A tryptophan on a strand is the most distinctive feature of this site: a broad aromatic surface with a glycine and a tyrosine close by, and acidic residues around it. The target is the NigD-like C-terminal beta sandwich domain-containing protein from Sunxiuqinia, and the sequence shown may be one domain of it. The binder is a 71-residue minibinder. All structures and outcomes here are computed, not measured; they reflect a model's own judgement of each interface.

Target sequence: MNKFSLILLLAFIWACTEKQEVPDLKIKTTGVSDYVDLNFSNADSLMNDPVKINTVKVEGDLLIVNLSYGGGCKVHTIDLARVHPWCGTPPLPPPSFEIRHNANNDFCEAWFTETLQFDISRLRESGESPVTFTFSATGYGDEHFQKELSYEFE

Starting binder sequence: VVIIIIIIKRRIRRVIRRFRRRGLPPEQALFKLDRVVRKAISKYSPGFSQQEQRRIFRILFRYVRREIRRR

In the starting design, two binder helices meet the target. On helix 2, E27, Q28 and F31 lie against the target's W111, and F31 also reaches G70, E109 and Y140. K32 forms a salt bridge with E109, and R38 forms one with D142. D34 packs against Y140 and hydrogen-bonds to the backbone of G141. R35 hydrogen-bonds to the backbone of D106, F107 and C108, packs against F107 and pairs with E109. On helix 3, F57 rests on G141 and D142, F61 rests on G141, and R65 hydrogen-bonds to the backbone of G141.

Each variant is compared with the reference, which is the best design so far. The starting design is the first reference.

## Variant 1: F31W

Owing to F31W, the complex is predicted to weaken. The starting design remains the reference. Position 31 is in the middle of the helix 2 contact surface. W31 keeps all of F31's contacts, with G70, E109, W111 and Y140 of the target, and adds C108. Meanwhile, the binder's R35 loses its hydrogen bonds to the backbone of D106 and C108. A likely reason is size: the larger ring may fit only at its neighbour's expense.

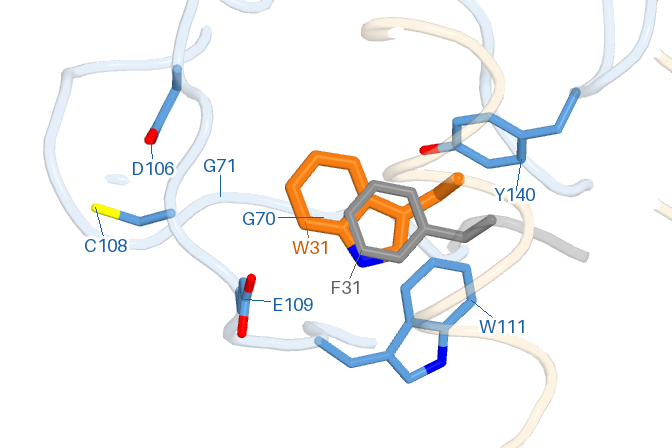
Close-up of F31W, with the old side chain in gray, the new one in orange and target residues, including G70, E109, W111 and Y140, in blue. These views use one predicted model apiece and draw its polar contacts as dashes; a bond that most other predictions lack is treated as absent in the text.

## Variant 2: D34T

Note: D34T is expected to weaken the complex with the target greatly, so the reference is unchanged. In the reference, D34 on helix 2 packs against the target's Y140 and hydrogen-bonds to the backbone of G141. The model finds no reliable placement for the T34 variant, so its contacts cannot be read. Threonine is shorter and carries no charge, and it may be unable to replace what the aspartate does here.

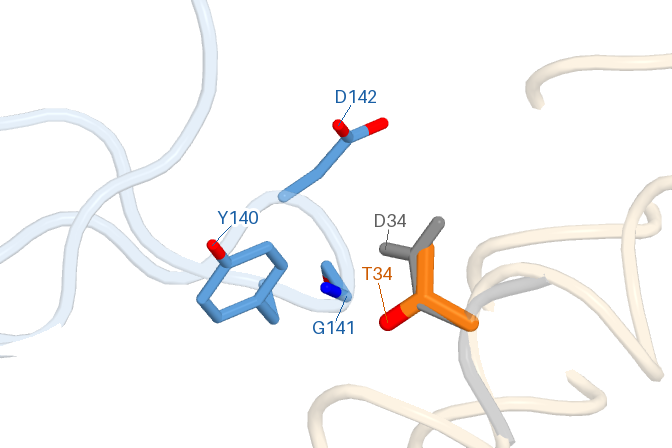
Close-up of D34T near target residues Y140, G141 and D142, with the variant laid onto the earlier design's pose.

## Variant 3: R65Q

R65Q in the binder is expected to lower affinity for the target by a wide margin. The reference keeps R65. This helix 3 arginine hydrogen-bonds to the backbone of the target's G141. Glutamine can also hydrogen-bond, but it is shorter and neutral, which may leave it a poor substitute beside the acidic D142 and E143. The variant's binding pose is too uncertain to show which contacts survive.

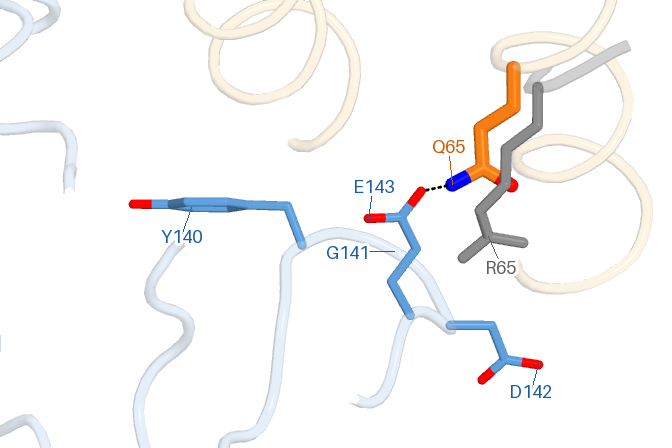
Close-up of R65Q near target residues Y140, G141, D142 and E143.

## Variant 4: R38F

In the event of R38F, affinity for the target will probably decrease sharply. The reference stays as it was. R38 sits further along helix 2, where its positive charge forms a salt bridge with the target's D142. Phenylalanine has no charge to offer that acid, which probably accounts for at least part of the loss. No trustworthy pose emerges for F38, so any new contacts remain unknown.

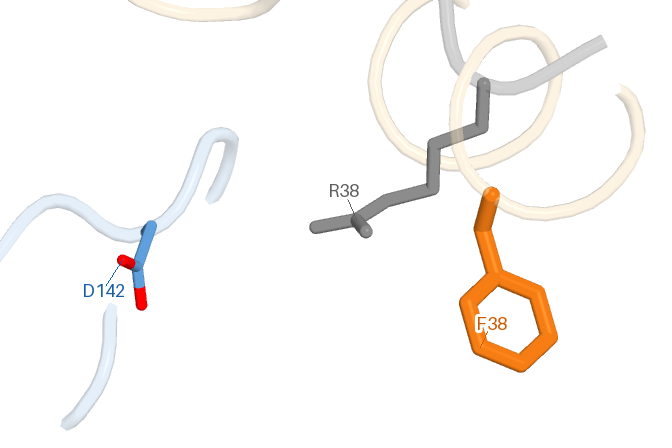
Close-up of R38F beside target residue D142.

## Variant 5: K32E

Owing to K32E, the complex is predicted to weaken severely, and the change is not carried forward. K32, on helix 2, forms a salt bridge with the target's E109. The change reverses the charge and would set one acid against another, so repulsion is the likely problem. The model does not settle on a dependable arrangement for this variant.

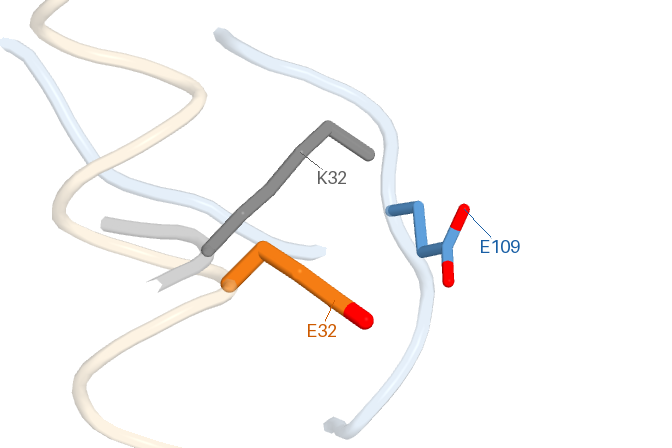
Close-up of K32E beside target residue E109.

## Variant 6: F31E

Note: F31E is expected to weaken the complex with the target. F31 therefore stays in the reference. Here the pose is readable: E31 still lies against the target's G70, W111 and Y140, but F31's contact with E109 is gone. The inference is one of polarity. A charged side chain is a poor match for the aromatic faces of W111 and Y140, even when it remains within reach of them.

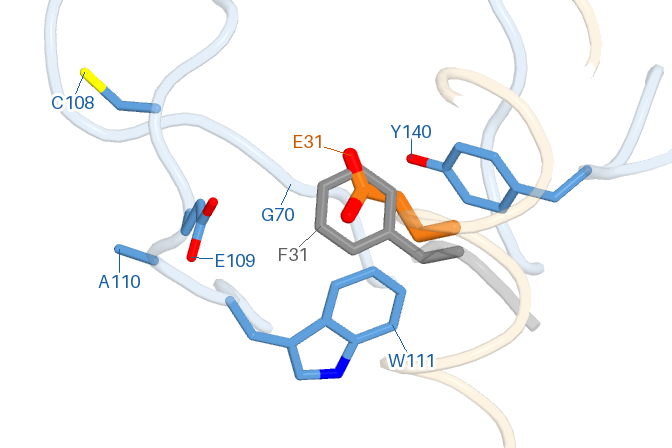
Close-up of F31E near target residues G70, E109, W111 and Y140.

## Variant 7: R35M

R35M in the binder is expected to leave affinity for the target about where it was. The reference retains R35. On paper the change costs a good deal: R35's hydrogen bonds to the backbone of D106, F107 and C108 disappear, as does its salt bridge with E109. M35 still packs against the target's F107, and the binder's K39 now joins it there. This retained apolar contact may offset the lost polar ones.

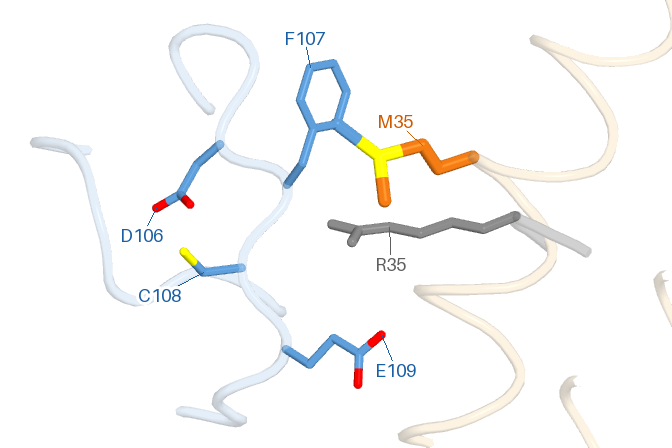
Close-up of R35M near target residues D106, F107, C108 and E109.

## Variant 8: F61Y

In the event of F61Y, affinity for the target will probably decrease by a large amount. The reference keeps F61. This helix 3 residue rests against the target's G141. Tyrosine differs from phenylalanine only by a hydroxyl group, so the added bulk or polarity is presumably what the site resists. The model gives no secure pose for Y61, and the contacts cannot say which of the two matters.

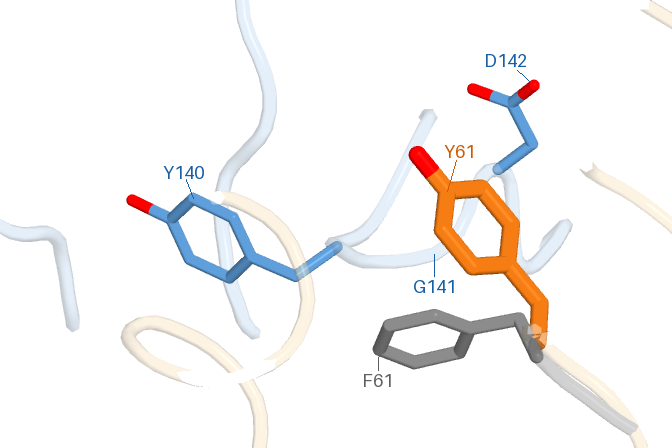
Close-up of F61Y near target residues Y140, G141 and D142, with the variant laid onto the earlier design's pose.

## Variant 9: R35Y

Owing to R35Y, the complex is predicted neither to gain nor to lose noticeably, and the reference stays in place. Like M35, Y35 gives up the arginine's hydrogen bonds and salt bridge but still packs against the target's F107. Elsewhere, the binder's Q28 gains a hydrogen bond to the backbone of E109, while R65 gains one to the backbone of Y140 and packs against E143. Contact between aromatic Y35 and F107, together with these gains, may balance the losses.

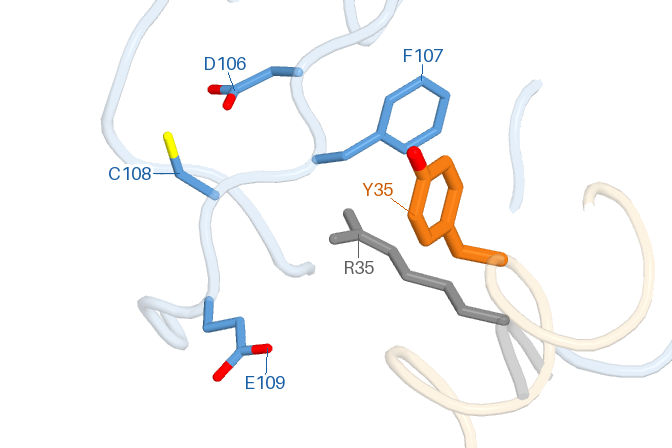
Close-up of R35Y near target residues D106, F107, C108 and E109.

## Variant 10: E27K

Note: E27K is expected to weaken the complex with the target, so E27 remains in the reference. In the reference, E27 packs against the target's W111 near the start of helix 2. K27 makes no lasting contact, and the whole binder shifts. Q28 loses W111, and F31 loses G70 and E109. In exchange, D34 packs against G141, and R38 against P50 and F107. Like charges may contribute, since the target's K52 is close to this part of the site.

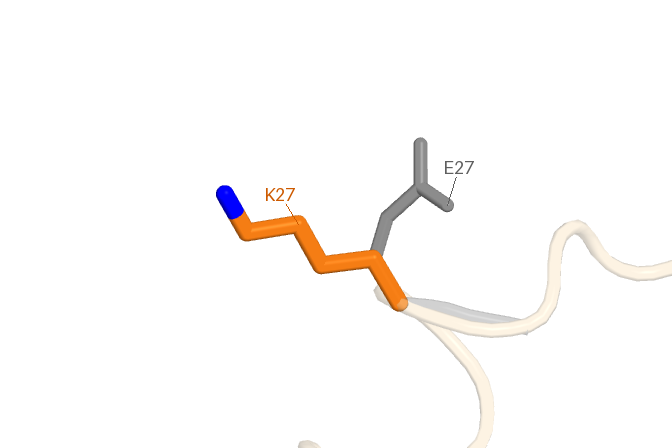
Close-up of E27K, with the old binder laid onto the new pose; no target residue is close enough to be drawn.

## Variant 11: D34Y

D34Y in the binder is expected to lower affinity for the target drastically. The reference keeps D34, with its hydrogen bond to the backbone of G141 and its contact with Y140. Tyrosine is far bulkier and lacks the negative charge, and either difference could be the cause. As with D34T, the pose is too unsure for the new contacts to be described.

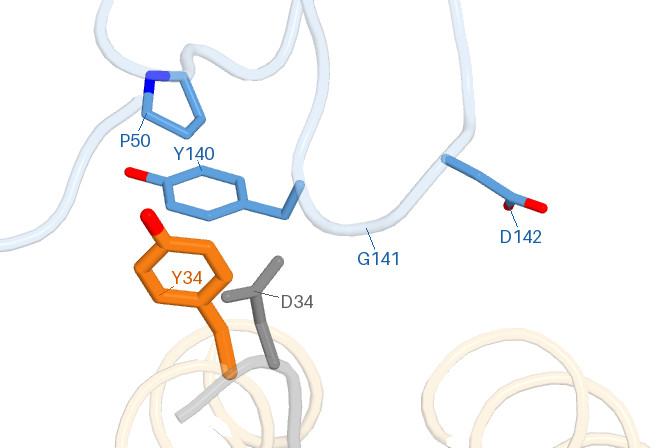
Close-up of D34Y near target residues P50, Y140, G141 and D142.

## Variant 12: K32F

In the event of K32F, affinity for the target will probably decrease. K32 stays in the reference. F32 still packs against the target's E109, but the salt bridge is gone. The binder's Q28 picks up a hydrogen bond to the backbone of E109, which evidently does not make up the difference. The simplest reading is that an acid is better matched by a positive charge than by an aromatic ring.

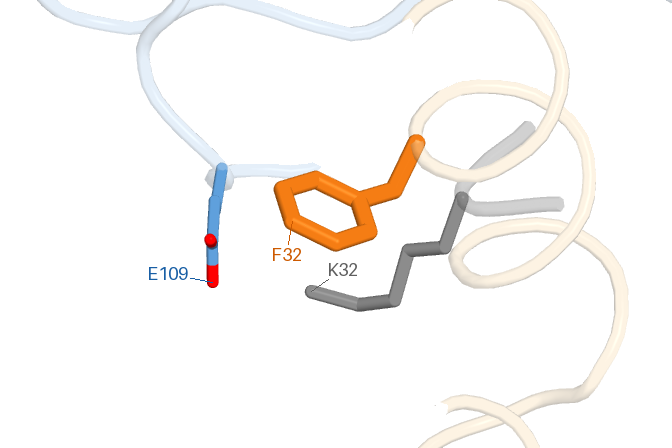
Close-up of K32F beside target residue E109.

## Variant 13: F57Y

Owing to F57Y, the complex is predicted to weaken heavily, and the change is dropped. F57, on helix 3, packs against the target's G141 and D142. The only addition is again a hydroxyl group, so extra size or polarity at this spot is the probable fault. The variant yields no pose firm enough to show how Y57 would sit.

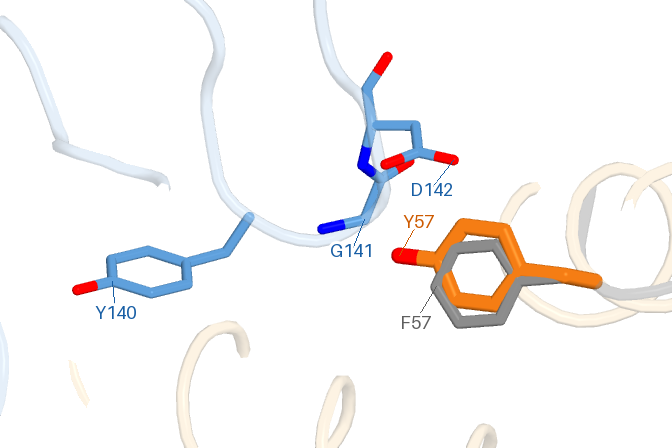
Close-up of F57Y near target residues Y140, G141 and D142, with the variant laid onto the earlier design's pose.

## Variant 14: E27V

Note: E27V is expected to weaken the complex with the target very markedly. The reference still carries E27, which packs against the target's W111. No believable pose is obtained for V27, so the contacts do not explain the size of the drop. One possibility is that valine, branched close to the backbone, suits a helix less well than glutamate does.

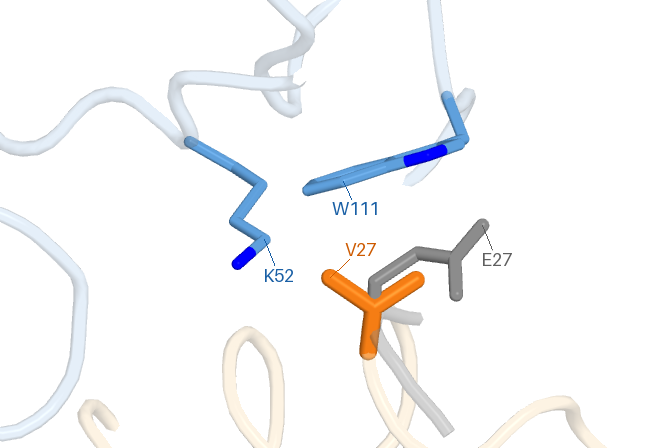
Close-up of E27V near target residues K52 and W111.

## Variant 15: E27A

E27A in the binder is expected to leave affinity for the target essentially intact. The reference is not replaced. The small A27 no longer packs against the target's W111 but touches K52 instead. Losing the glutamate's charge and length thus appears to cost little here, perhaps because alanine is compact and comfortable in a helix.

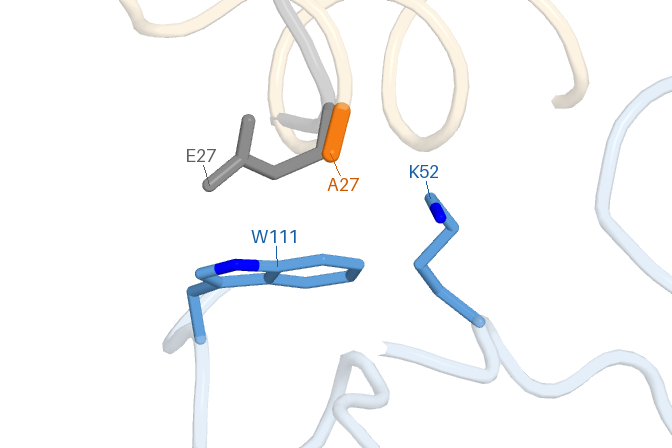
Close-up of E27A near target residues K52 and W111.

## Variant 16: E27D

In the event of E27D, affinity for the target will probably increase. This variant becomes the new reference, so D27 is carried forward. The contact moves from the target's W111 to K52, just as it does with A27. Because alanine touches the same lysine without a predicted gain, the contact alone does not explain the result. The aspartate's negative charge near the positive K52 is a plausible reason.

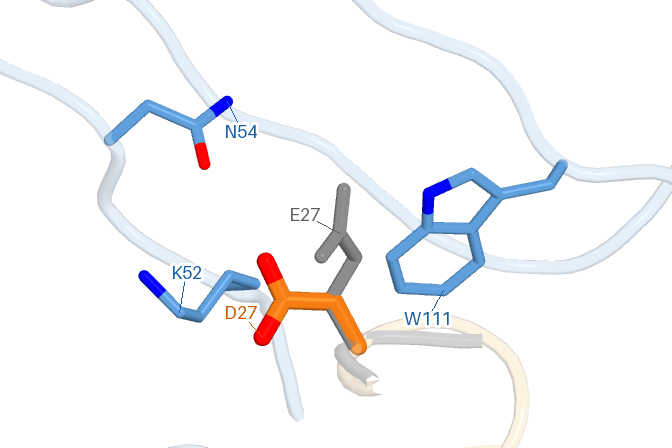
Close-up of E27D near target residues K52, N54 and W111.

## Variant 17: Q28H

Owing to Q28H, the complex is predicted to strengthen. The variant replaces the reference, which now carries both D27 and H28. Q28 packs against the target's W111; H28 keeps that contact and adds a hydrogen bond to the backbone of E109. R35 also packs against E109, though it loses its hydrogen bond to the backbone of C108, and D34 no longer packs against Y140. An aromatic ring that can also hydrogen-bond seems well suited to this spot beside the tryptophan.

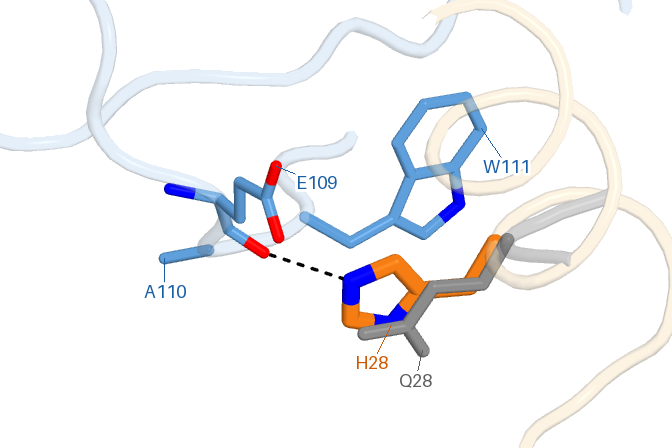
Close-up of Q28H near target residues E109, A110 and W111.

## Variant 18: F57L

Note: F57L is expected to leave the complex with the target largely unchanged, and the reference keeps F57. L57 makes no lasting contact, so the packing against the target's G141 and D142 is lost. Other binder residues gain: D27 forms a salt bridge with K52, L30 packs against Y140, and R35 recovers its hydrogen bond to the backbone of C108. These gains may compensate for the smaller side chain.

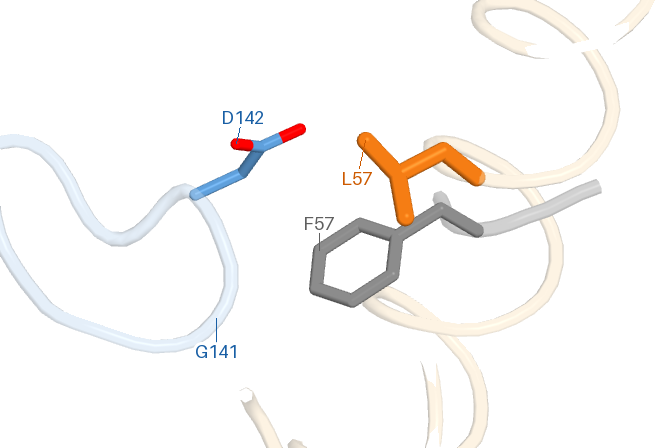
Close-up of F57L near target residues G141 and D142.

## The final design

The best design overall is the starting binder with E27D + Q28H, and it is predicted to bind far more strongly than the start. Its modelled interface is confident. D27 lies against the target's K52 and W111, while H28 packs against W111 and hydrogen-bonds to the backbone of E109. The salt bridges from K32 and R35 to E109 and from R38 to D142 are all present, as are the hydrogen bonds from D34 and R65 to the backbone of G141.

Final binder sequence: VVIIIIIIKRRIRRVIRRFRRRGLPPDHALFKLDRVVRKAISKYSPGFSQQEQRRIFRILFRYVRREIRRR

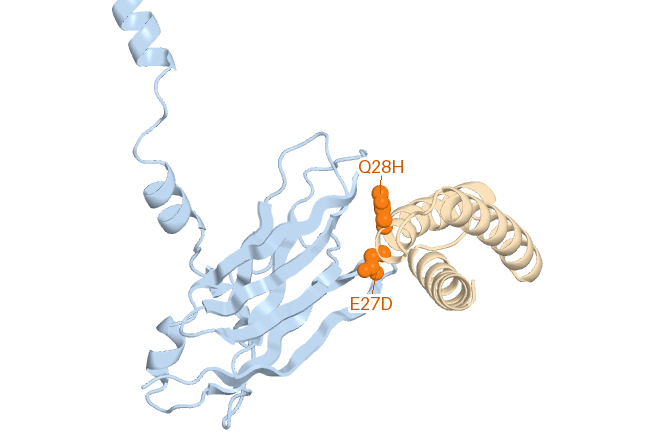
The whole final complex, with the target in pale blue, the binder in pale orange and the changed side chains, D27 and H28, as orange spheres.

## What this target wants from a binder

Around W111, the predictions favor an aromatic residue at binder position 31, and phenylalanine in particular: both the larger tryptophan and the charged glutamate are predicted to be worse. At position 28, histidine is favored over glutamine, probably because it joins ring contact with W111 to a hydrogen bond with the backbone of E109. That hydrogen bond is not enough alone, since Q28 also gains it in two variants that show no improvement.

Position 27 faces K52 and W111. A short acid is favored, alanine is tolerated in place of glutamate, and lysine and valine are best avoided.

The target's acids call for positive charge. Position 32 favors lysine opposite E109; phenylalanine is worse there and glutamate much worse. Position 38 favors arginine opposite D142, although only phenylalanine was tried against it. Position 35 is more forgiving. Methionine and tyrosine both hold their predicted level while keeping contact with F107, so the arginine's many polar contacts do not appear essential, at least in the starting background.

Around G141, the predictions favor keeping D34 and R65, whose side chains hydrogen-bond to its backbone. Threonine and tyrosine at 34, and glutamine at 65, are all predicted to be severe losses. Positions 57 and 61 call for apolar side chains without an added hydroxyl: tyrosine is strongly disfavored at both, while leucine is tolerated at 57. Many of the worst variants lack a reliable pose, so the reasons for their losses remain less certain than the losses the model predicts.